# Fitting a minibinder to a cytochrome b5 domain

The surface in question is a short, glycine-rich loop and the helical stretches that follow it, where charged and hydrophobic side chains lie close together. It belongs to a cytochrome b5 heme-binding domain-containing protein from Pleistophoridae.

Target sequence: MPKKLNRDIVSQHNNEKSCWVIYNSCVYDVTNYLNVHPGGSRILLRYGGKDITEIFDAVHKHVDIHKILEDNFIGYLD

Starting minibinder, 69 residues: QKLKKKNLKGLSKKELINILEDTKVANAERVIKIKKEGGGSKEAKKRIKRESKPYADYMKEVIEAIKKQ

A model of the two together, with the target as the first chain:
């Protein structure tokens, strides 16, 4: 079933070759999303390997991240 | 983080969109920090409103520059 991912491992995925983000303990691989993100790749890379829950909710009101990134889900933060 | 305005003249649409996103995120990070420090106090809410206005004004300026592309 869904993987449980160690925070230290998740934090290493912070670059253009592999970029992961955490939202409400859900881990998403956004590597292939970087080039199509409407706000650009820079901000996603800035938060690579990090928890984006607060910043995402502050910037994107009424946006369901699970609908946008459902296919990019790779597991839960352990 | 303090608002840092850039010269918008001659920037590409991609560069302007990056500035717009960076400005949104910088203000959001500042608001989150104020809320954590002030615990939702009246003083914190006043500070958020006062200090967010320059960000909103700058974002309008950047949006106008994008429209002129």
């Amino acid at each position: 079933m869904p993987k449980k991912l160690n925070r230290d491992i998740v934090s290493q995925h912070n670059n253009e070759k592999s970029c992961w983000v955490i939202y409400n303990s859900c881990v998403y691989d956004v590597t292939n999303y970087l080039n199509v993100h409407p706000g650009g790749s820079r901000i996603l890379l800035r938060y690579g390997g990090k928890d984006i829950t607060e910043i995402f909710d502050a910037v994107h009101k009424h946006v369901d991240i699970h609908k946008i990134l459902e296919d990019n889900f790779i597991g839960y933060l352990d | 983080q303090k608002l840092k305005k850039k010269n918008l003249k001659g920037l590409s649409k991609k560069e302007l969109i990056n500035i717009l996103e960076d400005t949104k995120v910088a203000n959001a990070e500042r608001v989150i920090k104020i809320k954590k420090e002030g615990g939702g106090s009246k003083e914190a809410k006043k500070r958020i409103k006062r200090e967010s206005k320059p960000y909103a004004d700058y974002m309008k300026e950047v949006i106008e520059a994008i429209k002129k592309q």

All structures and outcomes here are computed predictions, not measurements. Each design makes one swap in the reference, meaning the best binder so far. The first reference is the starting sequence, which has no reliable placement on the target.

## 1. A28H

Problem: What happens when Ala28, in the binder's first helix, becomes a larger, polar histidine?

Solution: A28H comes out behind in the prediction and is dropped. Neither version is placed with confidence, so contacts cannot explain the difference.

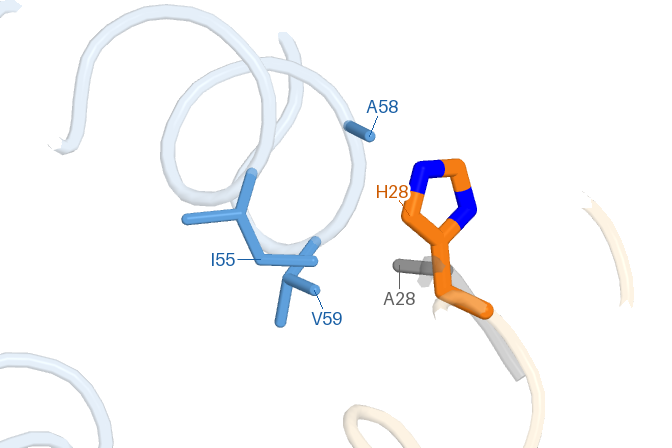
A28H near target Ile55, Ala58 and Val59, with the old side chain gray, the new one orange and target residues blue. Dashes in these pictures mark polar contacts in a single prediction; the discussion ignores those that don't recur across predictions.

## 2. E21D

Problem: Does it matter if binder Glu21 is shortened to aspartate, keeping its charge?

Solution: E21D comes out about level, and the reference stands. The binder's position remains too uncertain to interpret.

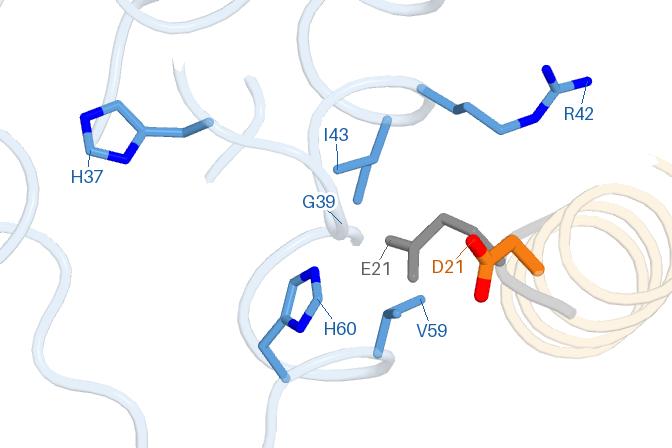
E21D with target Gly39, Arg42 and Ile43.

## 3. A26N

Problem: What does an amide do in place of the methyl group of binder Ala26?

Solution: A26N comes out ahead in the prediction and becomes the reference. The binder now takes a defined position, with Asn26 hydrogen-bonding to target Arg46. An amide oxygen is a natural acceptor for arginine, and this link may help locate the helix.

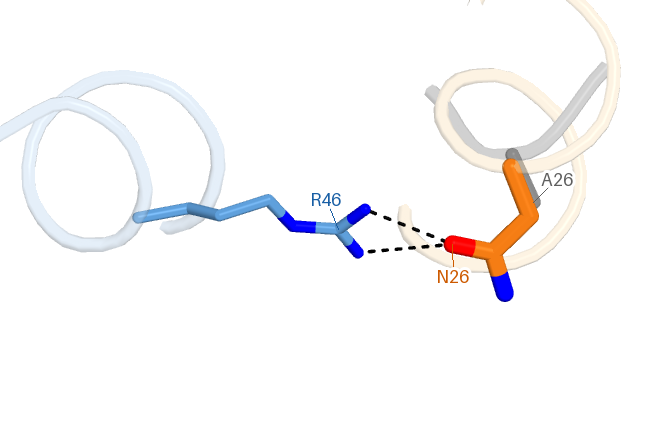
A26N beside target Arg46.

## 4. K36R

Problem: Farther along the helix, how does arginine compare with binder Lys36?

Solution: The prediction puts K36R roughly even with the reference, so lysine stays. Both form a salt bridge with target Glu54, which seems to accept either positive group.

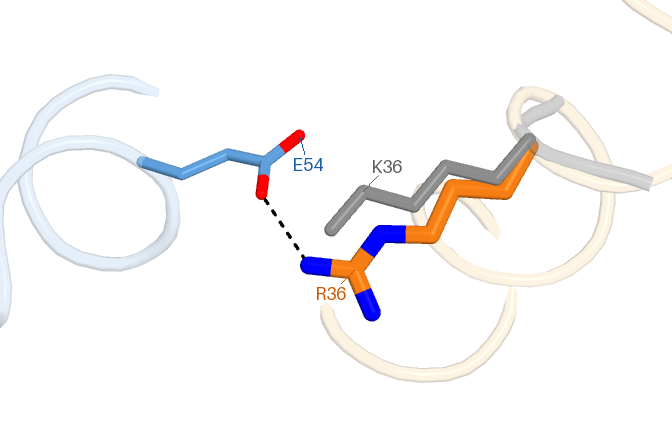
K36R beside target Glu54.

## 5. N26W

Problem: How does a bulky tryptophan fare in place of binder Asn26?

Solution: N26W falls behind in the prediction. Asparagine has its hydrogen bond to target Arg46, whereas tryptophan leaves the whole placement in doubt. Its large ring offers no oxygen to accept that bond, a plausible reason for the setback.

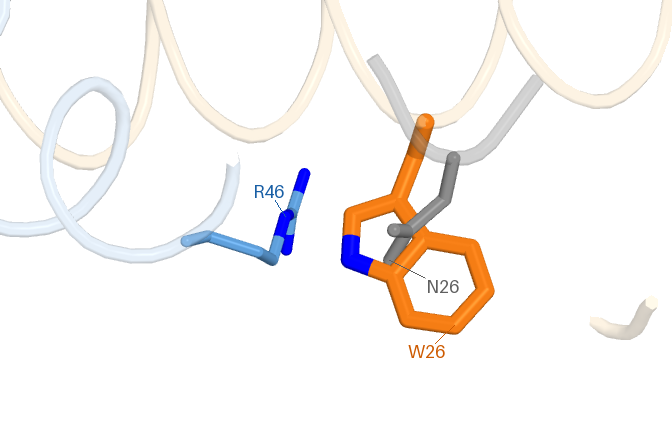
N26W with target Arg46.

## 6. A28I

Problem: What if binder Ala28 grows into a branched, hydrophobic isoleucine?

Solution: A28I comes out behind. Alanine only grazes target Ile55, Ala58 and Val59, while isoleucine rests against Ile55 and Val59. Elsewhere, however, binder Glu21 and Dmark

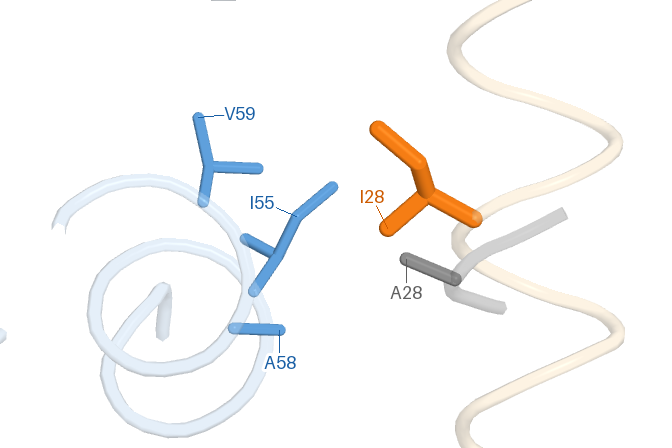
A28I facing target Ile55, Ala58 and Val59.

## 7. I19E

Problem: What follows from trading the binder's hydrophobic Ile19 for a negative glutamate?

Solution: I19E moves ahead in the prediction and joins A26N in the reference. Isoleucine has no consistent partner on the target, but glutamate forms a salt bridge with target Arg42, the likely source of the gain.

The neighbours adjust too. Binder Ile17 meets target Gly39, binder Asn18 hydrogen-bonds to the Arg42 backbone, and binder Lys6 brings a potentially repulsive charge near Arg42. Binder Glu21 and Asp22 stop packing against Arg42, as does binder Val25 against target Arg46.

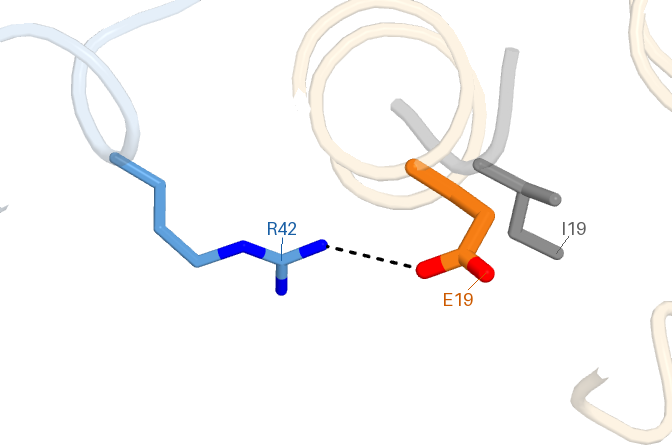
I19E beside target Arg42.

## 8. A28G

Problem: What if binder Ala28 loses its side chain and becomes glycine?

Solution: A28G lands far behind in the prediction. Although alanine makes only glancing contact, the binder has no dependable placement without it. Glycine makes helices more flexible, so alanine may matter chiefly for holding the binder's shape.

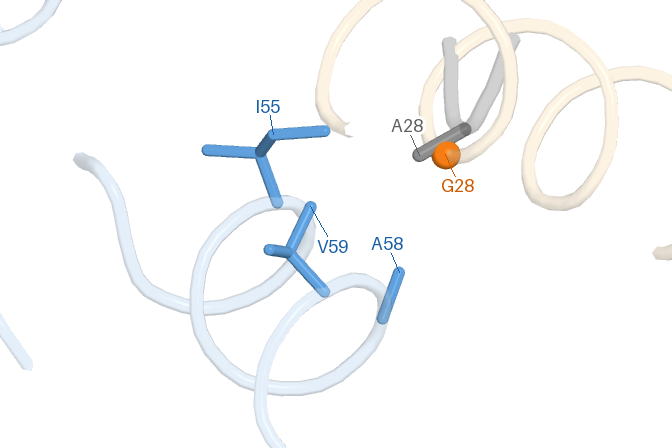
A28G near target Ile55, Ala58 and Val59.

## 9. I32W

Problem: How does tryptophan compare with the smaller Ile32 of the binder?

Solution: I32W comes out far behind. Isoleucine nestles against target Glu54, Ile55 and Ala58, and with tryptophan the modelled complex becomes uncertain. The broad, rigid ring is probably too large for this patch.

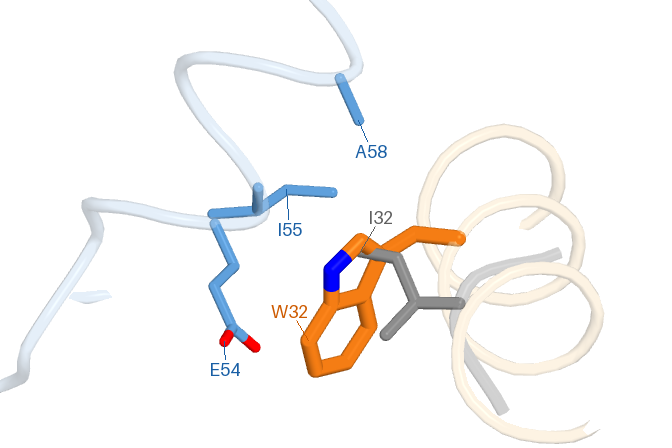
I32W with target Glu54, Ile55 and Ala58.

## 10. A28F

Problem: Does an aromatic phenylalanine suit the site of binder Ala28?

Solution: The prediction leaves A28F far behind. Alanine's light touch on target Ile55, Ala58 and Val59 gives way to an unreliable placement. With histidine, isoleucine and glycine also trailing, this position appears to need a residue that is both small and helix-friendly.

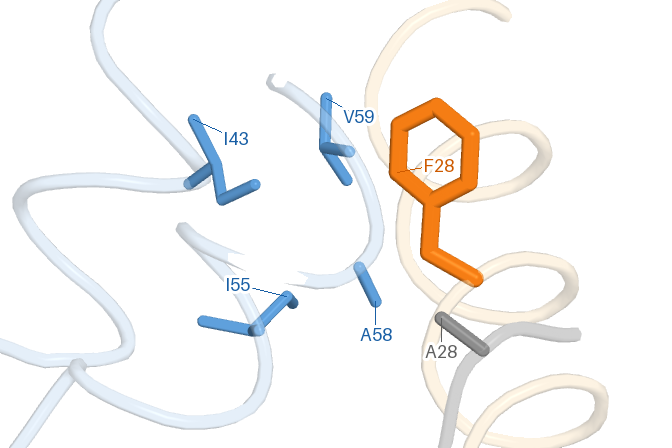
A28F near target Ile43, Ile55, Ala58 and Val59.

## 11. N26Q

Problem: What happens when glutamine extends the amide of binder Asn26 by one carbon?

Solution: N26Q finishes far behind in the prediction. The hydrogen bond to target Arg46 disappears, and glutamine finds no lasting substitute. Binder Ile17 also loses target Gly39, while binder Asn18 and Glu19 lose their bonds to target Arg42. The amide seems useful only at the shorter reach.

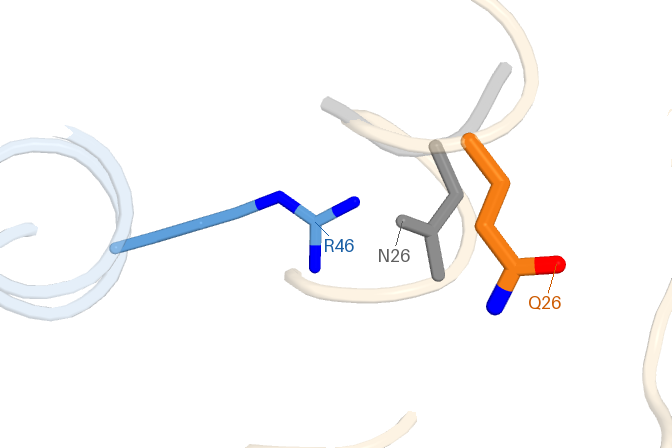
N26Q beside target Arg46.

## 12. E21N

Problem: How does a shorter, neutral asparagine do in place of binder Glu21?

Solution: E21N comes out far behind. Glutamate lies against target Gly39 and Ile43, and asparagine exchanges that packing for a hydrogen bond to the Gly39 backbone. The links from binder Ile17, Asn18 and Glu19 to target Gly39 and Arg42 also vanish. The new bond apparently cannot make up for these losses.

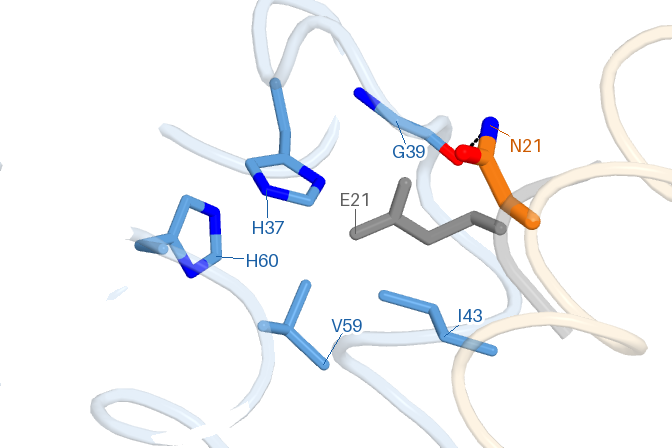
E21N with target His37, Gly39 and Ile43.

## 13. E21T

Problem: How does a compact, branched threonine do in place of binder Glu21?

Solution: E21T comes out far ahead in the prediction, making the reference I19E/E21T/A26N. Threonine keeps the packing against target Gly39 and Ile43 and adds a hydrogen bond to the Gly39 backbone. Carrying both a hydroxyl and a methyl group probably lets it do both jobs, where asparagine manages only the bond.

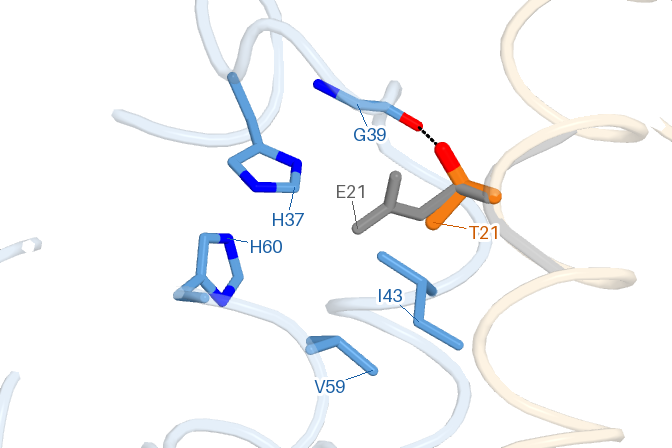
E21T with target His37, Gly39 and Ile43.

## 14. K24R

Problem: Does changing binder Lys24 to arginine make a difference?

Solution: K24R ends up about level and is not kept. Either residue leans on target Val59, suggesting that the hydrocarbon stem they share matters more than the shape of the charged tip.

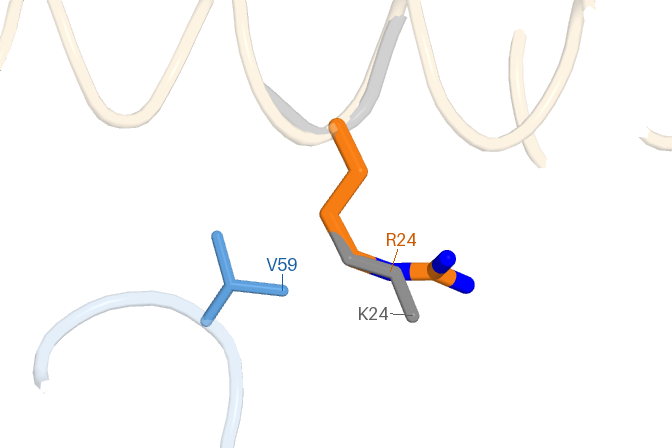
K24R beside target Val59.

## 15. N26D

Problem: What if binder Asn26 becomes aspartate, similar in shape but negatively charged?

Solution: N26D roughly ties in the prediction, so asparagine remains. The hydrogen bond to target Arg46 becomes a salt bridge without a clear benefit. Set beside alanine, tryptophan and glutamine, this points to a short side chain bearing an oxygen, with charge optional.

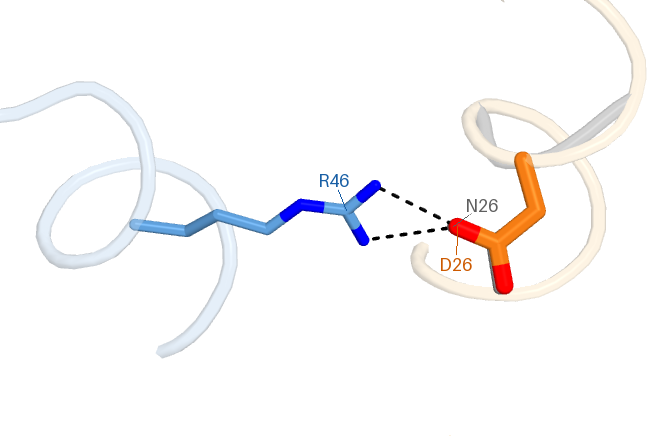
N26D with target Arg46.

## 16. D22L

Problem: What comes of replacing the binder's acidic Asp22 with a hydrophobic leucine?

Solution: D22L drops far behind in the prediction. In the current reference, aspartate forms salt bridges with target Arg42 and Arg46, whereas leucine merely brushes target Ile43 and Arg46. Binder Ile17 also leaves target Gly39, and binder Asn18 loses its hydrogen bonds to the backbone of target Ser41 and Arg42. A negative charge shared between the arginines likely anchors this part of the helix.

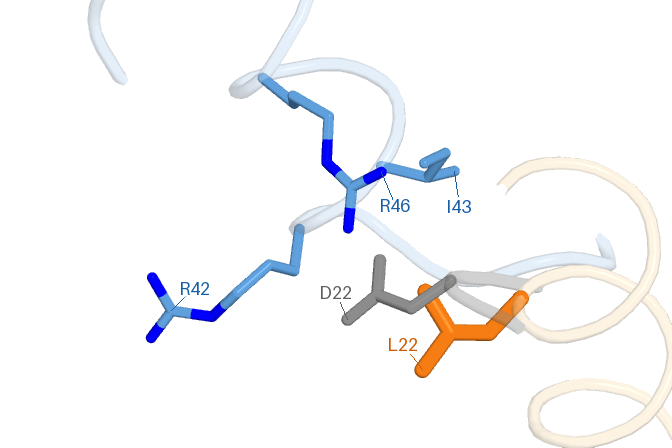
D22L near target Arg42, Ile43 and Arg46.

## 17. V25L

Problem: How does the interface respond when binder Val25 lengthens to leucine?

Solution: V25L comes out far behind. Leucine retains valine's contacts with target Ile43 and Ile55 and reaches Arg46, while binder Glu29 gains packing against target Tyr47. However, binder Ile17 parts from target Gly39, and binder Asn18 loses its bond to the backbone of target Ser41. Even with binder Lys6 no longer near the like-charged target Arg42, the trade is poor, perhaps because the extra bulk shifts the helix.

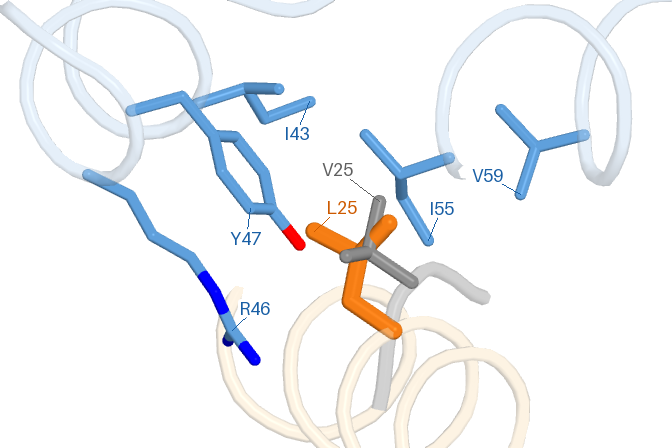
V25L among target Ile43, Arg46, Tyr47, Ile55 and Val59.

## What this target wants from a binder

The best design overall is I19E/E21T/A26N, which comes out far ahead of the start and has a confidently predicted interface.

Final sequence: QKLKKKNLKGLSKKELINELTDTKVNNAERVIKIKKEGGGSKEAKKRIKRESKPYADYMKEVIEAIKKQ

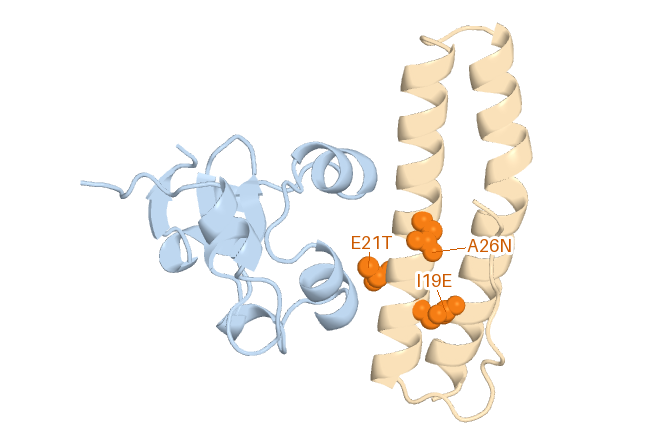
The final complex, with the target pale blue, the binder pale orange and the I19E/E21T/A26N side chains as orange spheres.

The predictions favor a helix that presents acids and other oxygen-bearing side chains to target Arg42 and Arg46. On the binder, Glu19 pairs with Arg42, Asp22 spans both arginines, and a short asparagine or aspartate at 26 meets Arg46. Binder Glu29 engages target Arg46 and Tyr47, and binder Ile17 and Asn18 hold the stretch from target Gly39 to Arg42, though no swap tests these residues directly.

Close packing calls for modest side chains on the binder: threonine at 21 against target Gly39 and Ile43, valine at 25 against Ile43 and Ile55, alanine at 28, and isoleucine at 32 against Glu54, Ile55 and Ala58. Lysine and arginine serve about equally at 24 and 36.

The predictions argue against extra bulk at 25, 28 or 32, glycine at 28, long side chains at 26, asparagine at 21 and leucine in place of the acid at 22. Several swaps gain a local contact and still come out behind while losing others, so judge each one by what happens along the whole helix.